Substitutions in a nanobody against an LHH domain-containing protein

The target was an LHH domain-containing protein from Bacillota, possibly a single domain of it.

Target sequence: MPSKGNGGSGVKGAGKDVNTGSNSSKLVGREVNLDWLGDNYKAVELEGSVKVGGKEIDVSRRVYQRTDIQWDYKSMHSKAKGLSNRELAAKGRPPFVADKNGVETQIELHHLLQKEPGDMVEIFATTHDEYKKILHGLIKDGDSFRNSDTLDKQYNNLRKKYWKWRFNNLD

Starting nanobody, numbered sequentially rather than by an antibody scheme: QVQLVESGGGLVQAGGSLRLSCAASGIDFLITTMAWYRQDPGKQRALVARITLSGSTEYDDSVKGRFTISRDNAKNTVHLQMNSLKPEDTAVYYCNAEIIISGRQYWGQGTQVTVSS

The two are predicted to dock like this:
């Protein structure tokens, strides 16, 4: 039995969650056929957890994925550092896309309702600007999960783990 | 299968009111922008009112102050309350759903509104 459970928390009397070692839960995705969604997206029911402060947090949710990411594309953007989209995803980083004018941006993993936990969508930053009214209409002012240190860490850990998972589940 | 079913149209005298309803099925209502359009004979459909999931609204100038769009996300319905109706409001009214992330649109079959003098 690995002794890699977090060695510190138990001695402080803090409660321990189920997993005392490495992140043992892999993300698993199940595609859901939604005829109404359109050709440029597919829906995946994502299941899994992330660690926040040594505690496993369930981050299962639906993600609407782009169907048109070019995984062998190598962005000229300085943030890409010469890496292809496939290589970026392996490092937990989002892929790049170029718009009609050749302007490059990274795909964002965006909450539909700006609420964590919550369903998510892969969206272009420049596409975000074009749909600004619609997306802002989905976003309620106020209670941003980014103001919660726990929920913000949960989202950030999910985002990195998600792109690594996406690397192993390209298409 | 996506279906949008309009109801509540009909004949009404000028100055009267109607309430249009649209029931949506086969679609995730929580990722749609809902709208009402009108169509006059021989013309293209024109936006009357639009409402986002959060309740933000947009109205054609000709109906501001008279029409109110609302949505009930729990019942998957959208409504258009039409007050102070004028003969110029006579048209076929269509419910529209736009999938926010893909831009794909769906339409109902329309409901006739006729405003008599």
């Amino acid at each position: 039995m690995p002794s890699k459970g977090n060695g510190g928390s138990g001695v402080k009397g803090a409660g321990k969650d189920v997993n005392t070692g490495s992140n043992s839960s892999k993300l698993v995705g199940r595609e859901v056929n939604l005829d109404w969604l359109g050709d440029n997206y597919k829906a995946v029911e994502l299941e899994g957890s992330v660690k926040v402060g040594g505690k496993e947090i369930d981050v299962s949710r639906r993600v609407y994925q782009r169907t048109d990411i070019q995984w062998d594309y190598k962005s000229m953007h300085s943030k890409a550092k010469g890496l292809s989209n496939r290589e970026l995803a392996a490092k937990g980083r989002p892929p790049f896309v170029a718009d009609k004018n050749g302007v490059e941006t990274q795909i964002e993993l965006h909450h539909l309702l700006q609420k964590e936990p919550g369903d998510m969508v892969e969206i272009f930053a420049t596409t975000h600007d074009e749909y600004k009214k619609i997306l802002h209409g989905l976003i309620k002012d106020g209670d941003s999960f980014r103001n919660s240190d726990t929920l913000d860490k949960q989202y950030n850990n999910l985002r990195k783990k998600y792109w690594k998972w996406r690397f192993n589940n390209l298409d | 299968q996506v279906q949008l079913v309009e109801s509540g149209g009909g004949l009404v005298q000028a100055g009267g009111s109607l309430r249009l309803s649209c029931a949506a099925s086969g679609i995730d209502f929580l990722i749609t922008t809902m709208a009402w359009y009108r169509q006059d004979p021989g013309k293209q459909r024109a936006l009357v009112a639009r409402i986002t999931l959060s309740g933000s609204t947009e109205y054609d100038d000709s109906v501001k102050g008279r029409f109110t769009i609302s949505r009930d996300n729990a019942k998957n319905t959208v409504h258009l309350q039409m007050n102070s109706l004028k003969p110029e409001d006579t048209a076929v009214y269509y419910c529209n759903a736009e999938i926010i992330i893909s831009g794909r649109q769906y339409w109902g079959q329309g409901t006739q509104v006729t405003v008599s003098s």

All structures and effects described here were computed, and none was confirmed by experiment.

1. Predicted affinity after L30W, in CDR1, was essentially unchanged. Neither leucine nor tryptophan held a steady contact with the target, although binder Ile31 lost touch with target Leu112. The starting design remained the template.

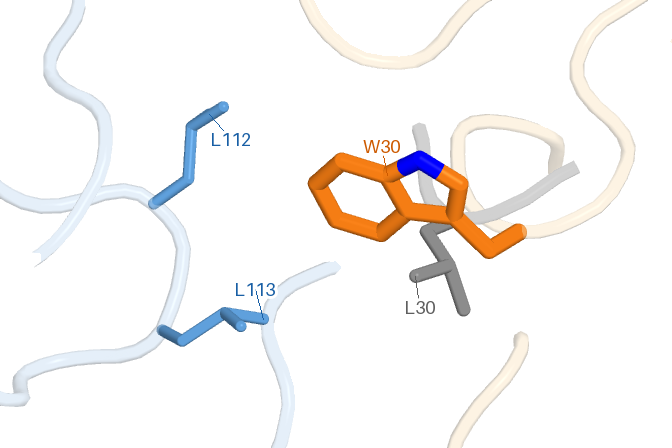
L30W near target Leu112 and Leu113, with the old side chain gray, the new one orange and target residues blue. Each close-up shows one of several predicted models, with close polar atoms joined by dashes; the discussion ignores those that don't recur across predictions.

2. The mutant combining D28I (CDR1) with I100F and Q105G (CDR3) was judged a loss for predicted binding. Position 28 gave up its packing against target Trp36. Ile100 had rested on target Ile134 and Leu138, whereas phenylalanine only grazed target Ile123. Position 105 made no lasting contact either way.

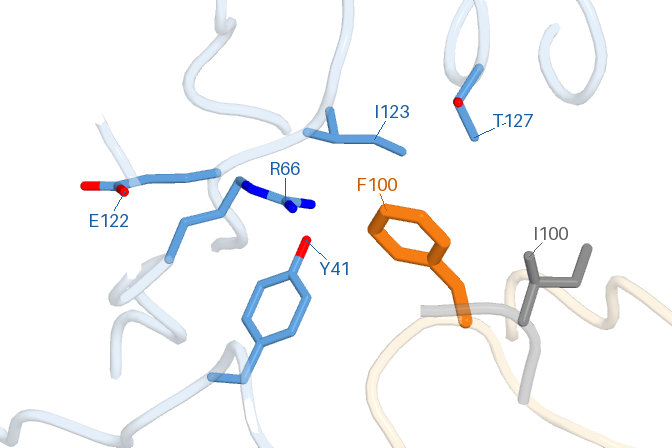
I100F with target Tyr41, Arg66, Glu122, Ile123 and Thr127, the old binder overlaid on the new pose.

3. With T52I (CDR2) and I100W, the binder showed a predicted gain in affinity over the template. Thr52 had brushed target Gly137; isoleucine packed against target Ile134. Trp100 kept Ile134 and exchanged Leu138 for target Leu112, Tyr131 and Leu135. The broad indole plausibly suited this largely helical, hydrophobic patch, though neither substitution was tested alone. This mutant became the template.

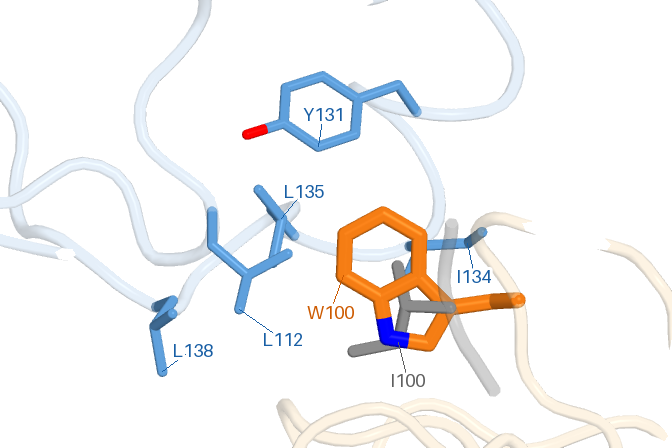
I100W with target Leu112, Tyr131, Ile134, Leu135 and Leu138.

4. I101F, in CDR3, moved predicted binding in neither direction. The ring retained isoleucine's contacts with target Leu37, Tyr41, Tyr64 and Val121 and added Leu112, while binder Trp100 reached target Val121 and Ile123. However, binder Ser102 and Arg104 lost their hydrogen bonds to the backbone of target Leu37 and Asp35, respectively, perhaps cancelling the extra packing. The template stood.

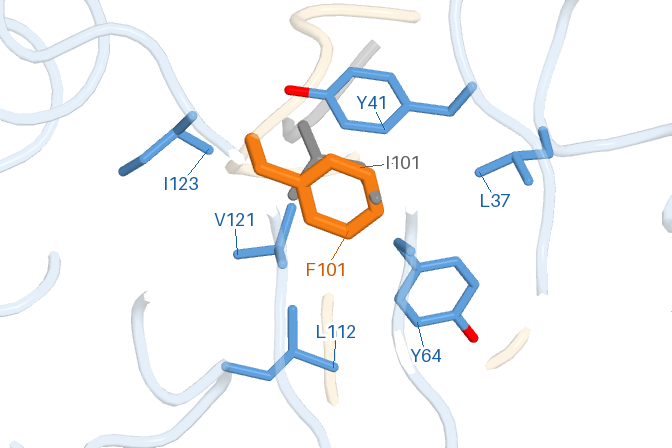
I101F with target Leu37, Tyr41, Tyr64, Leu112, Val121 and Ile123.

5. Predicted affinity after L53E (CDR2), I99W and I101S (CDR3) was greatly reduced, and no reliable pose emerged. In the template, Leu53 had met target Leu138, Ile99 target Trp36, and Ile101 the cluster around target Tyr41. Charge, bulk and polarity, respectively, could each have disrupted these nonpolar contacts.

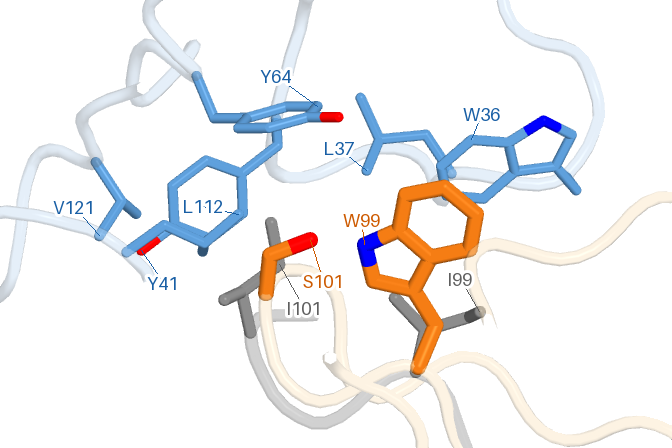
I101S and I99W overlaid on the earlier pose, with target Trp36, Leu37, Tyr41, Tyr64, Leu112 and Val121.

6. I52T, I101F and R104Q (CDR3) together counted as a win for predicted binding. The restored Thr52 still packed on target Ile134, and Phe101 again added target Leu112. Gln104 lay against target Gly38 in place of arginine's bond to the Asp35 backbone. Binder Leu53 gained target Leu135 and Trp100 gained target Val121, while Ser102 lost its bond to target Leu37. Since I101F alone had been neutral, the gain probably required one or both accompanying substitutions. All three entered the template.

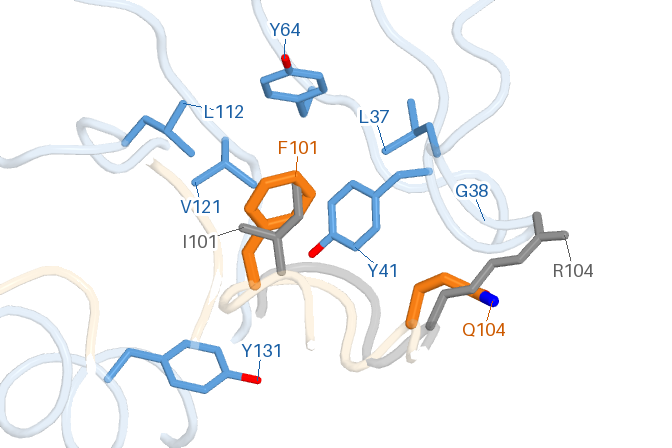
I101F and R104Q with target Leu37, Gly38, Tyr41, Tyr64, Leu112, Val121 and Tyr131.

7. After T52F and Y106F (CDR3), modelled affinity fell below the template's. Phe106 still packed on target Trp36 but lacked the hydroxyl to bond with its backbone. Phe52 added target Lys133 to Ile134, and binder Ser54 and Glu58 gained contacts, including a Glu58 salt bridge to Lys133. These apparently failed to offset the missing bond and the lost packing of binder Ile31 on target Leu112 and Trp100 on target Leu135.

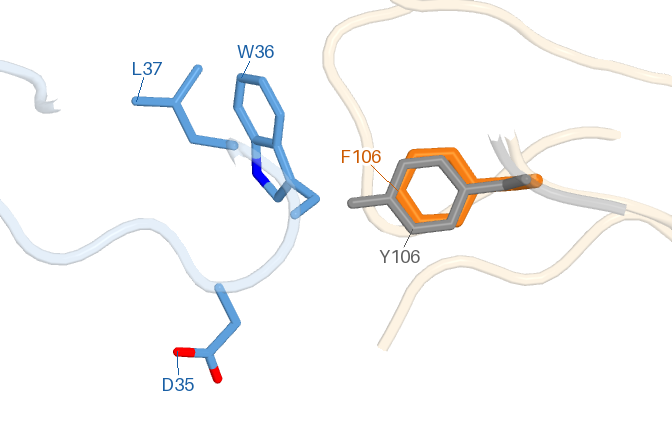
Y106F with target Asp35, Trp36 and Leu37.

8. S102K, in CDR3, pushed predicted binding downward. Ser102 had made a backbone hydrogen bond to target Asn40; lysine instead bonded to the backbone of target Leu37 and Asp39. Both packed on target Tyr41. The contacts did not readily explain the decline.

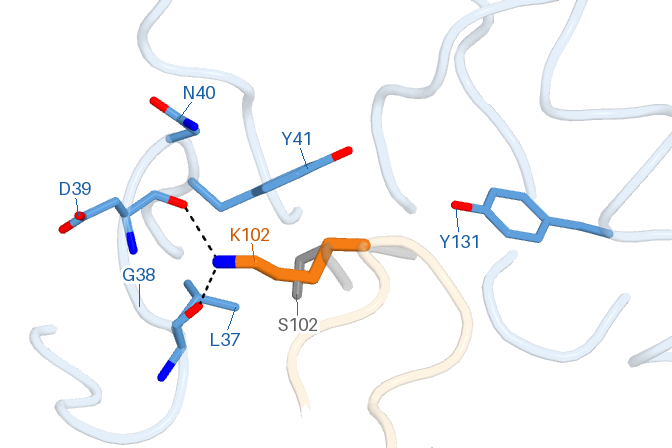
S102K with target Leu37, Gly38, Asp39, Asn40, Tyr41 and Tyr131.

9. Predicted affinity after F101Y and S102P was sharply reduced, leaving no trustworthy pose. Tyrosine may have forced a hydroxyl into the hydrophobic cluster that held Phe101. Proline, which lacks an amide hydrogen and restricts the backbone, may have disturbed the loop where Ser102 had bonded to target Asn40.

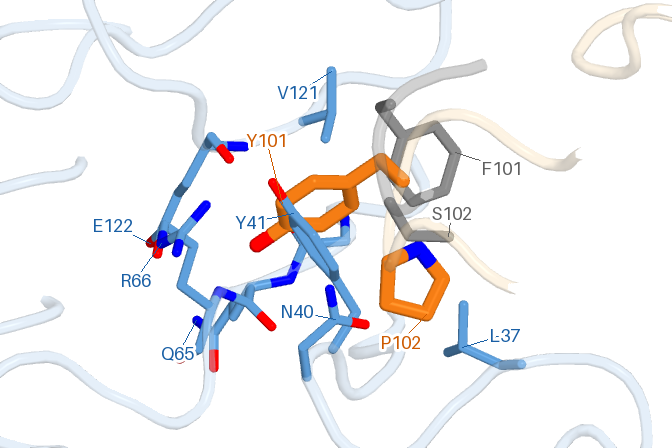
F101Y and S102P overlaid on the earlier pose, with target Leu37, Asn40, Tyr41, Tyr64, Gln65, Arg66, Val121 and Glu122.

10. D28T with T33Y, both in CDR1, was judged a setback for predicted binding. Thr28 packed on target Trp36 as aspartate had, and Tyr33 pressed against target Ile134, which threonine had only skimmed. These contacts left the loss unexplained.

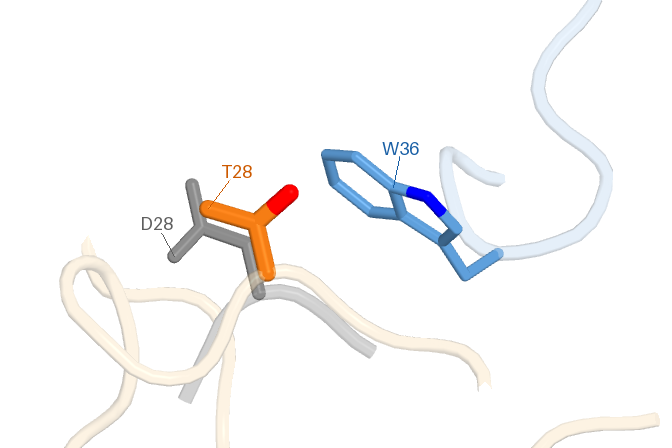
D28T with target Trp36.

11. With I99L, the binder was predicted to surpass the template in affinity. Isoleucine had packed only on target Trp36, whereas leucine also reached target Leu37. Branching one carbon farther from the backbone evidently fitted this loop better, despite the loss of the bond between binder Ser102 and target Asn40. The substitution was carried forward.

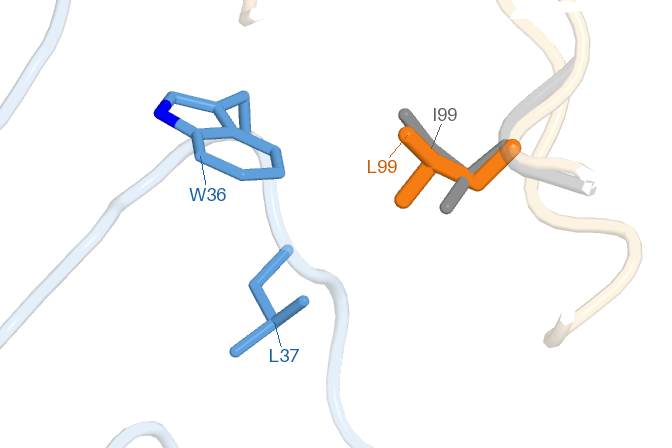
I99L with target Trp36 and Leu37.

12. T33V and S102V together drove predicted binding down. Val33 made firmer contact with target Ile134, and position 102 shifted from target Tyr41 to Leu37. Binder Leu99 lost Leu37, suggesting competition for that surface. Binder Thr52 also lost a hydrogen bond to the Ile134 backbone, and Leu53 left target Leu135.

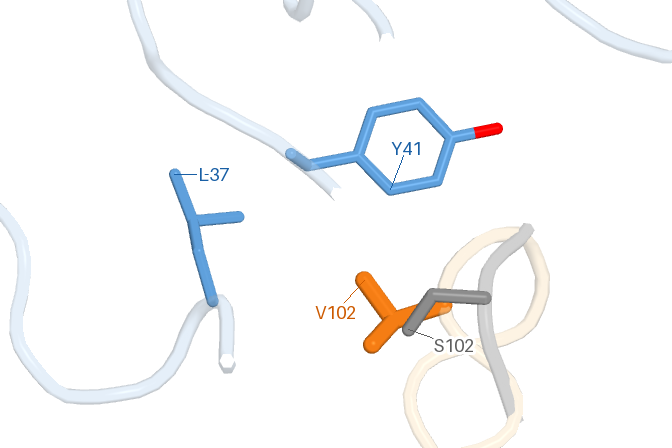
S102V with target Leu37 and Tyr41.

13. Predicted affinity after G26T, L30A (both CDR1) and L99D was much lower, with no dependable pose. Gly26 had only skirted target Asp35 and Trp36, and Leu30 target Leu113. Placing a carboxylate where Leu99 had packed on target Trp36 and Leu37 was the likeliest cause, though it was not isolated.

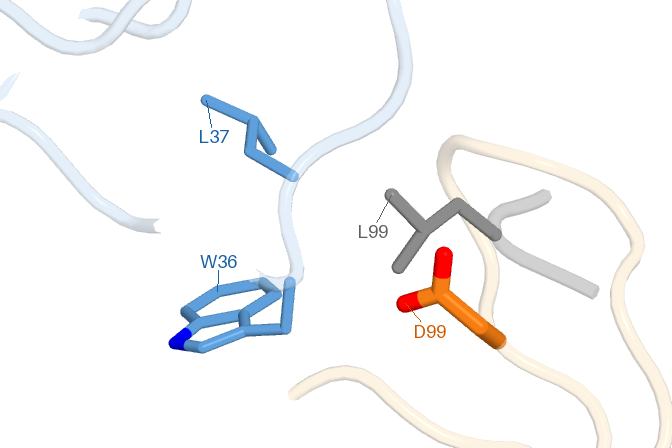
L99D with target Trp36 and Leu37.

14. G26V, I31P (CDR1) and S54D (CDR2) amounted to a heavy loss for predicted binding. Neither Val26 nor Pro31 held the target, whereas Ile31 had packed on target Trp36 and Leu112. Ser54 had bonded to the backbone of target His136 and touched Gly137 and Leu138; aspartate kept only Leu138. The Thr52 bond, Leu53 contact and Leu99 contact lost in mutant 12 disappeared here too.

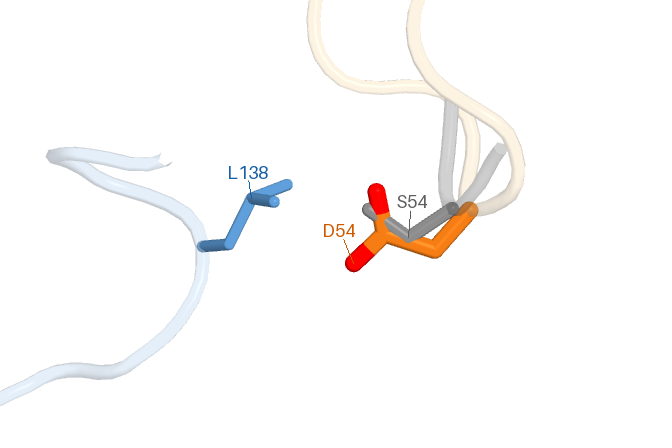
S54D with target Leu138, the old binder overlaid on the new pose.

15. After S54K, modelled affinity fell far below the template's. Like aspartate, lysine retained only target Leu138, forfeiting Gly137 and the His136 bond. Binder Thr52 lost both its bond and its packing with target Ile134. The pattern suggested that this target loop favored a small, neutral partner over either charge.

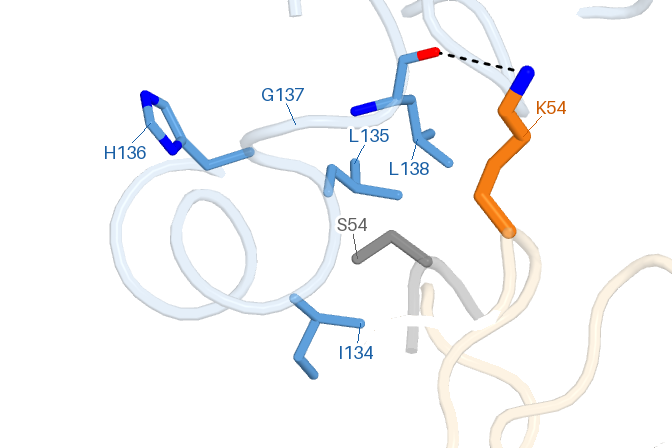
S54K with target Ile134, Leu135, His136, Gly137 and Leu138.

The best design overall was mutant 11, carrying I99L, I100W, I101F and R104Q. Its modelled interface was confident, and its predicted binding far exceeded that of the starting nanobody.

Final sequence: QVQLVESGGGLVQAGGSLRLSCAASGIDFLITTMAWYRQDPGKQRALVARITLSGSTEYDDSVKGRFTISRDNAKNTVHLQMNSLKPEDTAVYYCNAELWFSGQQYWGQGTQVTVSS

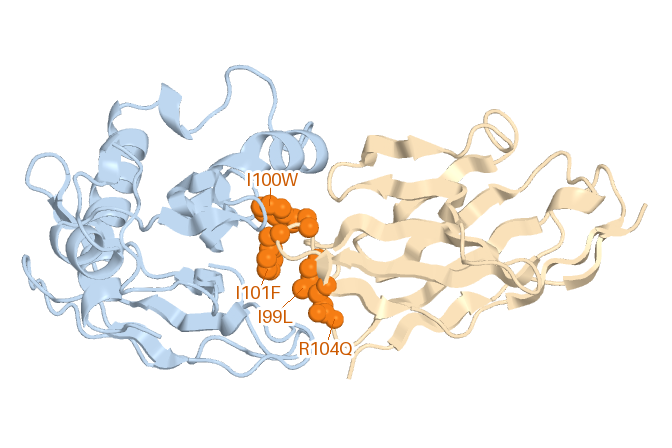
The final complex, with the target pale blue, the binder pale orange and side chains differing from the start as orange spheres.

The predictions favored a hydrophobic CDR3 core. Binder Leu99 covered target Trp36 and Leu37; Trp100 spanned target Leu112, Val121, Tyr131, Ile134 and Leu135 and bonded to the Leu112 backbone; and Phe101, accompanied by Gln104, fitted the cluster around target Tyr41 and Tyr64. Binder Val2, Ile27, Asp28, Ile31 and Tyr106 further enclosed target Trp36.

Around this core, the predictions favored hydroxyl-bearing binder residues that bonded to the target backbone: Thr52 to Ile134, Ser54 to His136 and Tyr106 to Trp36. They argued against lysine at binder position 54 or 102 and, less certainly because substitutions were combined, against acidic residues at 53, 54 or 99, polar groups at 101, and proline at 31 or 102.